# Designing a minibinder against CbiX

The binder covered a mixed surface of loops and helices, where hydrophobic side chains lay among histidines, arginines and acidic residues. That surface belonged to CbiX, a cobalamin (vitamin B12) biosynthesis protein from Gammaproteobacteria. All structures and binding effects described here were computed, and none was measured.

Target sequence: MRDILLIDNGSKRADATLSLRRIASGLAERLGETVHPVSLLHSDGIPASELHGQPADTFESFLRRRLNEDARRFLILPLFFGASRAISDYVPERIAALRGDFGPFEVRVARALCPLPEGEPDLVEILLEQIRGTACEQGIAPSRILLVDHGSPIPAVTEVRQWLARQLARRLAEDSGPGIELGEAVMERRSGAEYDFNGELLEDRLRTLAADDASTPVILSMLFLSPGRHAGPGGDITEICASVERDHPGFRIHPSALVGAHPRLLDILAARVSEMRTEPATTADLAEMTLKE

Starting binder, 81 residues: MRFRDYFDDDDEEFEKLFEQLLDDYPSFRKIKKEYDKLVEKSGDKKGALLDLFDYVLDNSDGENSFDIFFFFLDKYKKAKQ

Predicted complex (target, then binder):
């Protein structure tokens, strides 16, 4: 018997933990197996009253509890688009510490949502459906689109957004012709030319688009899994959109729904679990994820 | 184990590197400006800095907090060698 852990980074925002629980529950129904919603950090600071009376589980405390209950086989299922040092460095470090306390136990780590170079066509479909859904809801043509993510100091993280942008551009051109303008933007980036791979900050891109043509609306394709500081009610993206619209009367900006809300996400996660049933995990796979000294 | 547990609380190198981190990101620059105002009013720079470190990393969007942390930790370890 194995424990499947659906893992996110964690957040002090209850909505993020509630989203993780909803995804884990939907996946569990699909698989006929228990799926534990577990955050790496942060969510244990959320009052239980905001979580329907059930405190959030965090990674180390959850594993200690299960190890004390004699569980010894774990599958980590990352709710991450791509590469993250949370998975490559933090998780192995915590596993090593727990093995020091509890002796041997098996941990396997599934692939992220969009493993490169293969990519994930269902993630492209999610983004397309959300772009089209936003366009339909607003009664506009999906003619100007920005694919937006958080930004990262790690090029491999940005490569996922870049891959998705290429697939989206190709698919939109096939479906609607070459008149579709697709760009990319980030919420955060570090200063310095070595971080230019991120591209432009969202606010700067939007102000440029507004100055160029304030009459054509923009759809933001939101490459975010869950509500957080940037995405969701009261987040930074909403504030930026409102600010740009105030400065450019007539210019409209419409964020899409988040990826975590889309039912196709469960198809992707089920596939990552299925991959672990057909390919044996090795101790070498986990050992390669240990923290560098 | 929490992010701050990787560092000594009274480490002058930690403080210097963290202040540099606050300057590097647009959202952190906004927070740093508010932090600087609070420090000048209270006079407790060290306490305010430690509280801000917890706030910034605990309240980062989850996808980014670990990447920022490990990028910072790499620089910290290099500076301390």
């Amino acid at each position: 018997m194995r424990d499947i852990l659906l893992i996110d980074n964690g957040s002090k925002r209850a909505d993020a933990t509630l989203s993780l629980r909803r995804i884990a529950s939907g996946l569990a129904e699909r698989l006929g197996e228990t799926v534990h919603p577990v955050s790496l950090l942060h969510s244990d600071g959320i009052p239980a009253s905001e979580l329907h009376g059930q405190p959030a589980d965090t990674f180390e405390s959850f594993l200690r509890r299960r190890l004390n209950e004699d569980a010894r086989r774990f599958l980590i299922l990352p709710l991450f688009f791509g590469a993250s040092r949370a998975i490559s460095d933090y998780v192995p470090e915590r596993i090593a510490a727990l093995r020091g306390d509890f002796g041997p136990f098996e941990v396997r780590v599934a692939r992220a949502l969009c493993p490169l170079p293969e990519g994930e066509p269902d993630l492209v479909e999610i983004l397309l459906e959300q772009i089209r859904g936003t366009a339909c809801e607003q009664g506009i043509a999906p003619s100007r689109i920005l694919l937006v993510d958080h930004g990262s100091p790690i090029p491999a993280v940005t490569e996922v957004r870049q891959w998705l942008a290429r697939q989206l551009a190709r698919r939109l051109a096939e479906d609607s012709g070459p008149g579709i303008e697709l760009g990319e933007a980030v919420m955060e980036r570090r200063s310095g030319a070595e971080y230019d791979f991120n591209g432009e900050l969202l606010e700067d891109r939007l102000r440029t688009l507004a100055a160029d043509d304030a009459s054509t609306p923009v759809i933001l394709s939101m490459l975010f899994l869950s509500p957080g500081r940037h995405a969701g009610p009261g987040g930074d993206i909403t504030e930026i959109c409102a600010s740009v619209e105030r400065d450019h009367p007539g210019f409209r900006i419409h964020p899409s729904a988040l990826v975590g809300a889309h039912p196709r996400l469960l198809d992707i996660l089920a596939a990552r679990v299925s991959e672990m049933r057909t390919e044996p995990a090795t101790t070498a796979d986990l050992a390669e994820m240990t923290l560098k000294e | 184990m929490r992010f701050r547990d990787y560092f000594d609380d009274d480490d002058e190198e930690f403080e210097k590197l963290f202040e540099q981190l606050l300057d590097d990101y647009p959202s952190f620059r906004k927070i740093k400006k508010e932090y600087d105002k609070l420090v000048e009013k209270s006079g407790d720079k060290k306490g305010a800095l430690l509280d801000l470190f917890d706030y910034v990393l605990d309240n980062s969007d989850g996808e980014n907090s670990f990447d920022i942390f490990f990028f910072f930790l790499d620089k910290y370890k290099k500076a301390k060698q």

Each round mutated the running best, initially the starting binder, and only predicted improvements were carried forward.

## Round 1

Arginine 2 went to alanine, aspartate 61 to tyrosine and lysine 77 to alanine. Arg2 had paired with target Asp44, loop residue Asp61 had hydrogen-bonded to the backbone of target Arg229 and His230, and Lys77 had no consistent partner.

The combination seemed to hurt predicted binding severely. The variant could not be placed reliably, so neither its contacts nor the responsible mutation could be identified.

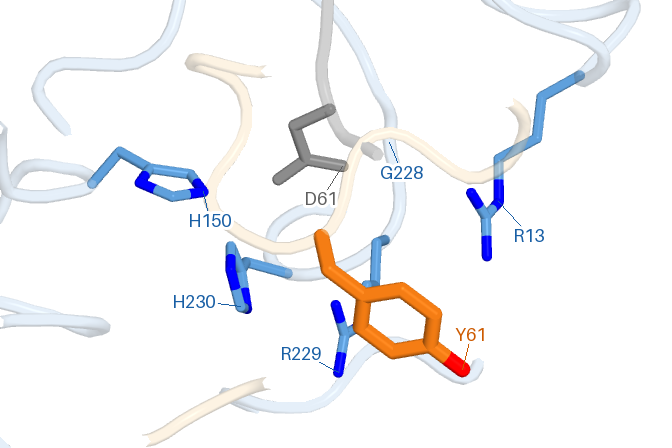
Aspartate 61 (gray) to tyrosine (orange), overlaid on the earlier pose, with target His150, Arg229 and His230 in blue. Dashes in these pictures mark polar contacts in a single prediction; the description keeps to bonds found in a majority of the models.

## Round 2

Asparagine 59, in helix 3, became aspartate. It had only grazed target Lys12 and Arg229.

Versus the running best, the variant was predicted to bind better, and it was kept. Asp59 lightly touched target residues including His150, Arg229 and His230. A negative charge may have suited this basic neighborhood, although it formed no salt bridge here.

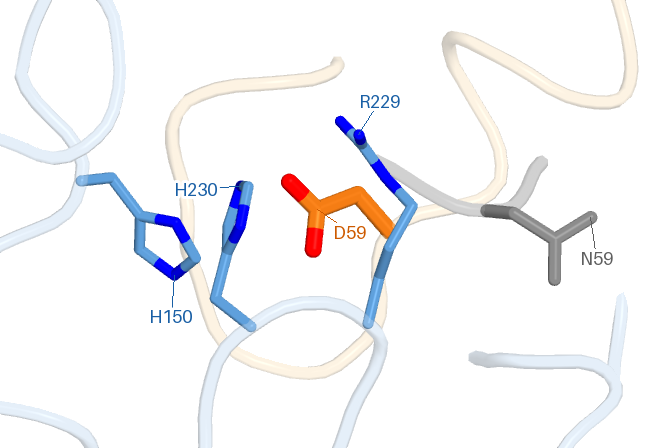
Asparagine 59 to aspartate near target His150, Arg229 and His230, with the earlier binder overlaid on the variant's pose.

## Round 3

Aspartate 58, in helix 3, became methionine. It had rested against target Ser11, Lys12 and His42.

Against the running best, the variant roughly tied on predicted affinity. Met58 still touched target His42 and bonded to Lys12 backbone to backbone, an interaction that needs no particular side chain.

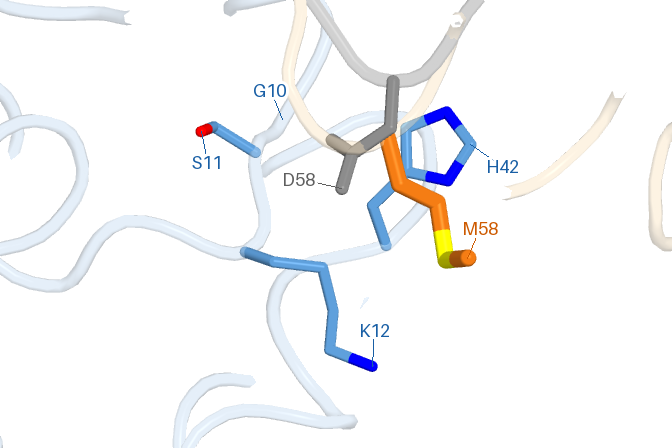
Aspartate 58 to methionine, with target Ser11, Lys12 and His42.

## Round 4

Aspartate 74, in helix 4, became glutamine. It had formed a salt bridge with target Arg85.

As far as modelled binding went, this was detrimental. Gln74 found no lasting contact, suggesting that a neutral amide could not replace the charge pairing.

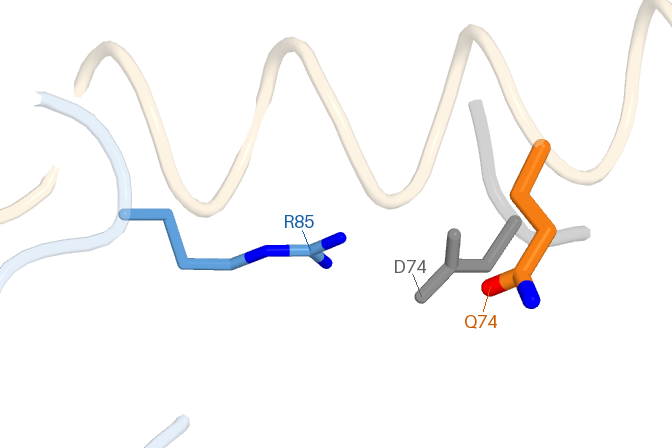
Aspartate 74 to glutamine, with target Arg85.

## Round 5

Leucine 22 went to alanine, proline 26 to isoleucine and phenylalanine 71 to aspartate, in helices 1, 2 and 4 respectively. Leu22 had no regular partner, Pro26 had brushed target Arg189 and Leu201, and Phe71 had leaned on target Arg190.

The trio was predicted to strengthen binding and was carried forward. Ile26 met target Asp236 and bonded through its backbone to Glu188. Asp71 lay against target Pro153 and hydrogen-bonded to Tyr195, while Ala22 stayed uninvolved. Either set of new contacts could have helped, but no mutation was tested alone.

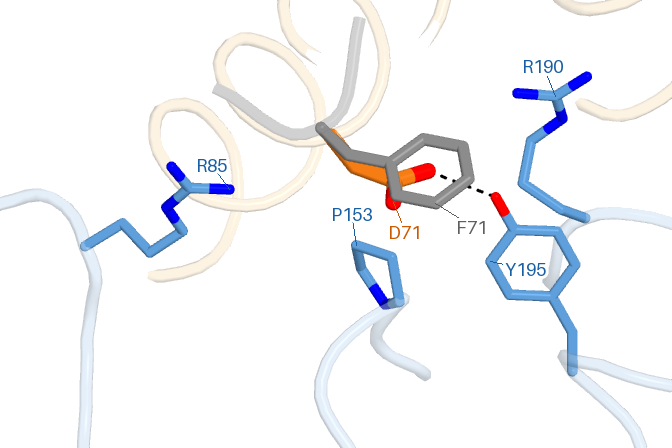
Phenylalanine 71 to aspartate, with target Pro153, Arg190 and Tyr195.

## Round 6

Methionine 1 went to tyrosine, tyrosine 6 to arginine and phenylalanine 66 to arginine. In the opening loop, Met1 had touched target Arg94 and Tyr6 had hydrogen-bonded to target Glu93. Phe66, in helix 4, had nestled among target Asn9, Leu40, Leu41, Ala86 and Tyr90.

Together they appeared to hurt computed binding. Arg6 formed a salt bridge with target Glu93, but Tyr1 disengaged and Arg66 lost target Asn9 and Leu40. Placing a charge in that largely hydrophobic patch was one plausible cost.

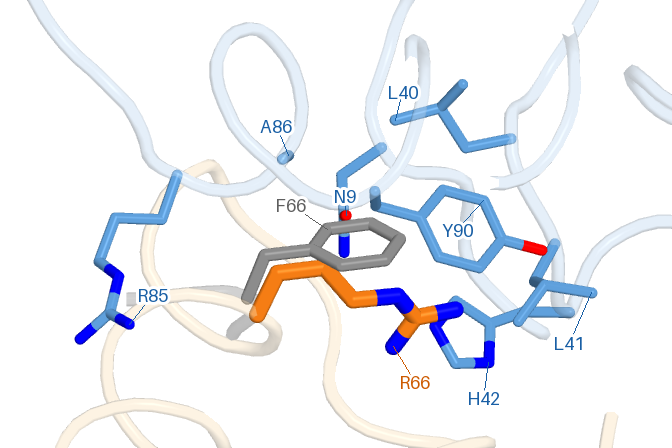
Phenylalanine 66 to arginine, with target Leu40, Leu41, Ala86 and Tyr90.

## Round 7

Phenylalanine 3, in the opening loop, became tyrosine. Its ring had lain against target Leu41 and His42.

The variant was expected to bind about as well as the running best. Tyr3 kept both contacts and added a hydrogen bond to target His42, which perhaps only repaid the cost of taking the hydroxyl out of water.

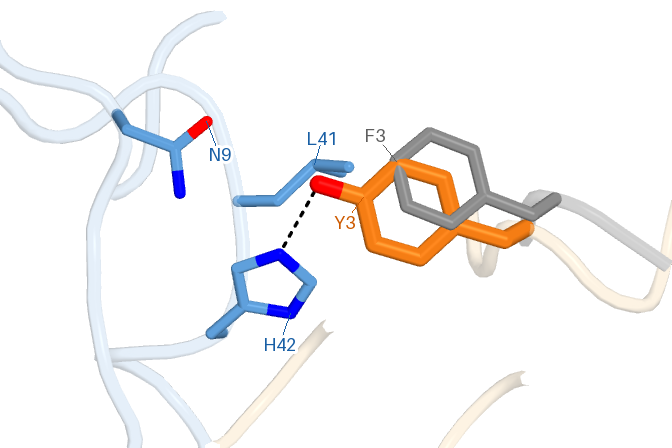
Phenylalanine 3 to tyrosine, with target Leu41 and His42.

## Round 8

Glutamate 63, in the loop before helix 4, became glycine. It had contacted target Phe80 and Phe81.

On predicted affinity, the result was about a tie. Gly63 only skimmed the target, while binder Asp67 gained a hydrogen bond to target Ser84. Either the glutamate contributed little or changes elsewhere compensated.

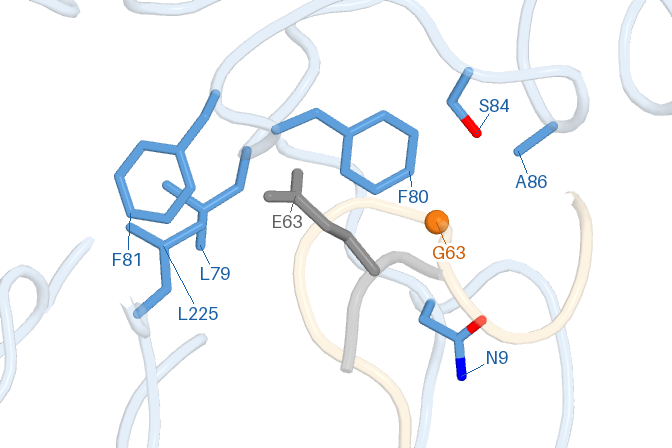
Glutamate 63 to glycine, with target Phe80, Phe81 and Ser84.

## Round 9

Leucine 21 went to methionine, glutamate 63 to arginine and phenylalanine 70 to tryptophan. Leu21 had touched target Arg190, and Glu63 target Phe80 and Phe81. Phe70, in helix 4, had covered target Arg85, Asp89 and Tyr90.

For predicted binding, the set was detrimental. Met21 kept its partner, but Arg63 held none and Trp70 lost target Tyr90. The larger ring may have fitted poorly, though its effect was not isolated.

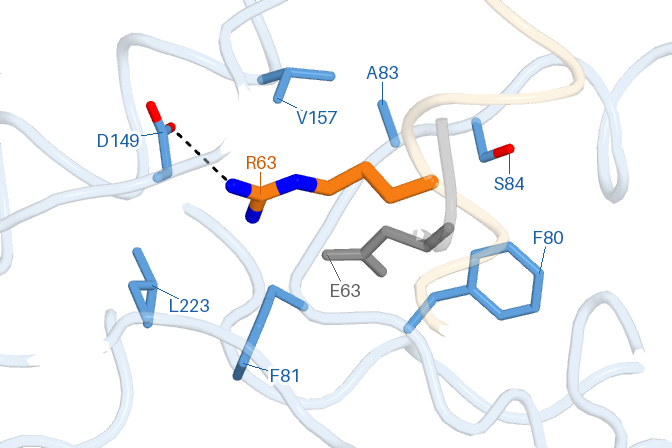
Glutamate 63 to arginine, with target Phe80 and Phe81.

## Round 10

Leucine 57, in helix 3, became phenylalanine. Its backbone had hydrogen-bonded to target His42.

The computation left binding essentially unchanged. Phe57 merely grazed that histidine, suggesting that neither side chain contributed much to the interface.

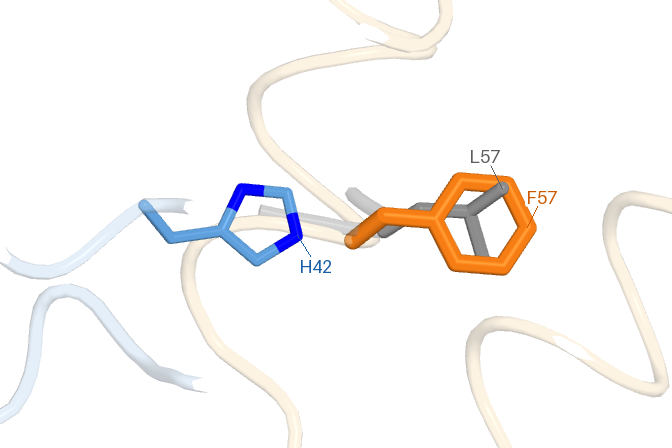
Leucine 57 to phenylalanine, with target His42.

## Round 11

Methionine 1, which had rested on target Arg94, became leucine.

This seemed not to matter for predicted binding. Leu1 kept the contact and bonded through its backbone to target Tyr90, so one aliphatic side chain apparently stood in for another.

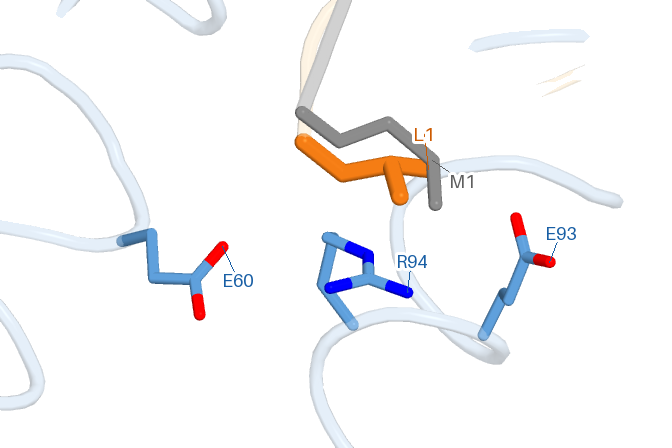
Methionine 1 to leucine, with target Glu60, Glu93 and Arg94.

## Round 12

Methionine 1 went to leucine, glutamine 20 to tyrosine and phenylalanine 70 to threonine. Met1 had contacted target Arg94, Gln20 in helix 1 had brushed target Arg190, and Phe70 had covered target Arg85, Asp89 and Tyr90.

Versus the running best, modelled binding was far worse. Leu1 touched target Tyr90 and Tyr20 target Arg190, while Thr70 offered only a hydrogen bond to target Arg85. Since Leu1 alone had been neutral, losing the ring at 70 was a likely cause, although Tyr20 could not be excluded.

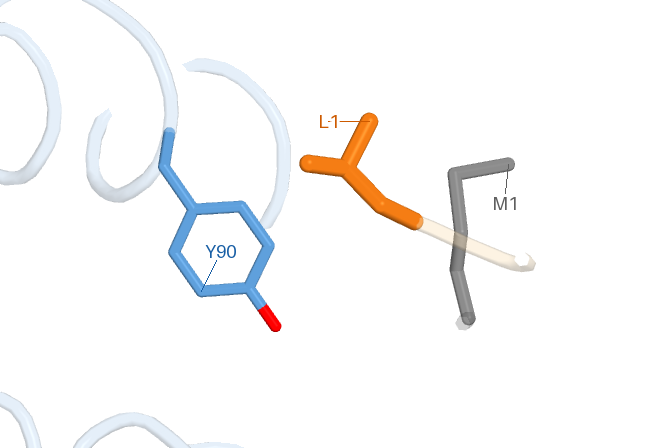
Methionine 1 to leucine near target Tyr90, with the earlier binder overlaid on the variant's pose.

## Round 13

Aspartate 74, the salt-bridge partner of target Arg85, became tryptophan.

Against the running best, the variant lost on predicted affinity. Trp74 made no stable contact, and the binder's opening loop shed contacts too. As with glutamine, the missing negative charge probably mattered.

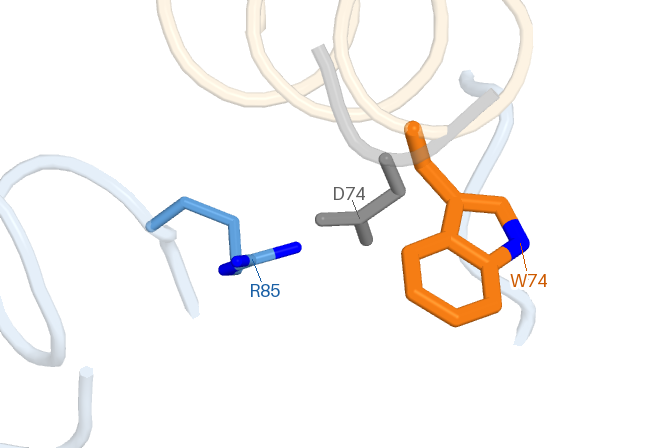
Aspartate 74 to tryptophan, with target Arg85.

## Round 14

Aspartate 61 became histidine. It had hydrogen-bonded to the target backbone from Gly228 to Ala231.

For computed binding this was beneficial, and the mutation was kept. His61 simply lay against target His230, while binder Glu63 and Asp67 gained hydrogen bonds to target Asn9 and Ser84, respectively. The loop may have settled more favorably, since the histidine's own contacts did not explain the gain.

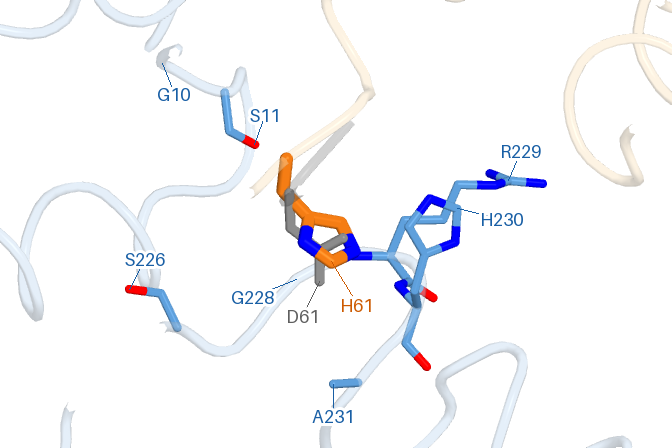
Aspartate 61 to histidine, with target Gly228, Arg229, His230 and Ala231.

## Round 15

Leucine 21, in helix 1, became threonine. It had leaned on target Arg190.

The mutation was predicted to weaken binding greatly. Thr21 still touched that arginine and even hydrogen-bonded to it, but binder Met1 lost its contacts. Threonine is polar and favors helices less than leucine does, so it may have disturbed how the binder sat.

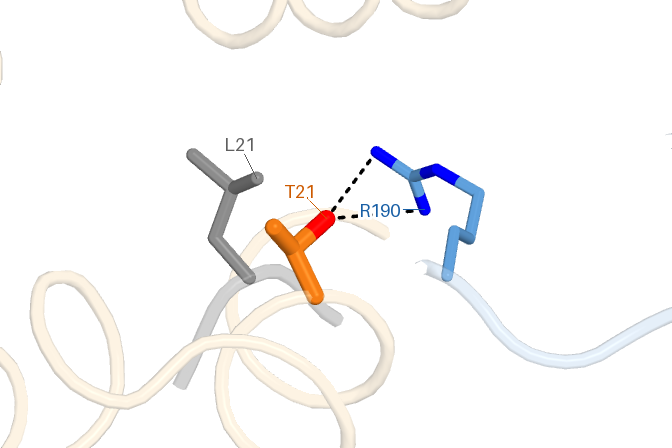
Leucine 21 to threonine, with target Arg190.

## Round 16

Aspartate 58 went to glutamate, serine 60 to glutamate and aspartate 74 to asparagine. Asp58 had engaged target Lys12 and His42, loop residue Ser60 had no consistent partner, and Asp74 had paired with target Arg85.

The combination seemed to hurt modelled binding. Binder Glu58 formed a salt bridge with target Lys12, as did binder Glu60 with target Arg13 and Arg229, but Asn74 scarcely reached target Arg85. The new pairs possibly failed to offset the lost one, consistent with the other replacements at 74.

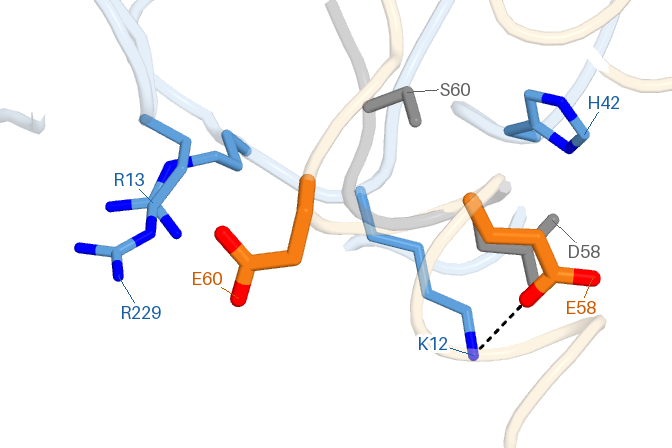
Aspartate 58 to glutamate and serine 60 to glutamate, with target Lys12, Arg13, His42 and Arg229.

## Round 17

Isoleucine 68, in helix 4, became leucine. It had lightly touched target His150 and Pro153.

Versus the running best, the variant was predicted to bind far worse. Leu68 grazed target Pro153 and Arg190, and binder Met1 lost backbone hydrogen bonds. The contacts did not explain so large a drop; altered packing within the binder was one possibility.

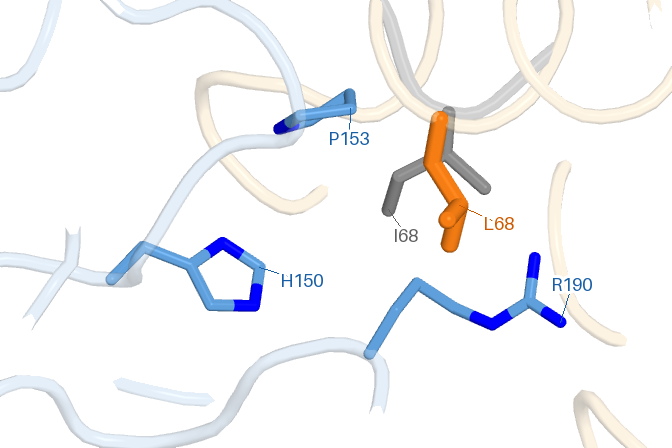
Isoleucine 68 to leucine, with target His150, Pro153 and Arg190.

## The final design

The overall best came from round 14 and was predicted to bind far better than the start, with a confidently modelled interface. It carried leucine 22 to alanine, proline 26 to isoleucine, asparagine 59 to aspartate, aspartate 61 to histidine and phenylalanine 71 to aspartate.

Final sequence: MRFRDYFDDDDEEFEKLFEQLADDYISFRKIKKEYDKLVEKSGDKKGALLDLFDYVLDDSHGENSFDIFFDFLDKYKKAKQ

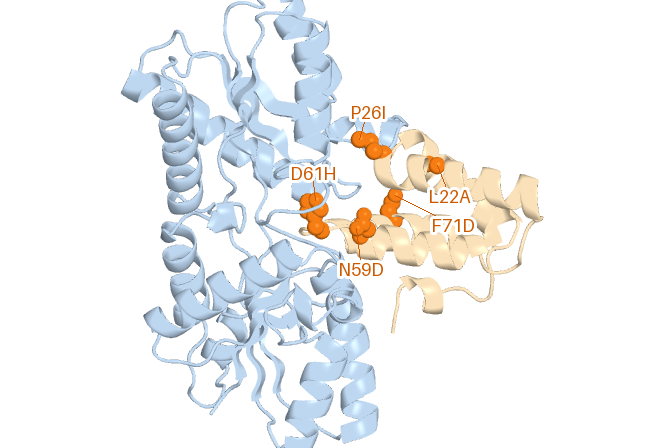
The final complex, with the target pale blue, the binder pale orange and the mutated side chains as orange spheres.

## What this target wants from a binder

The predictions favored an interface built around binder helix 4, with phenylalanine at 66 against target Leu40, Leu41, Ala86 and Tyr90, and another at 70 against target Arg85, Asp89 and Tyr90. Around these rings they favored aspartates at 74, 59 and 71, which in the final model paired with target Arg85, Arg13 and Arg190, respectively. Binder Asp71, Ile26 and Ala22 were supported only as a group.

They also favored histidine at binder position 61 beside target His230, leucine at 21 beside target Arg190, and isoleucine at 68. Binder positions 1, 3, 57, 58 and 63 each tolerated the replacement tested alone.

The predictions argued against removing the charge at 74, placing threonine at 21 or placing leucine at 68. Less directly, they argued against replacing either phenylalanine at 66 or 70. An added hydrogen bond or salt bridge was not in itself a sign of better predicted binding.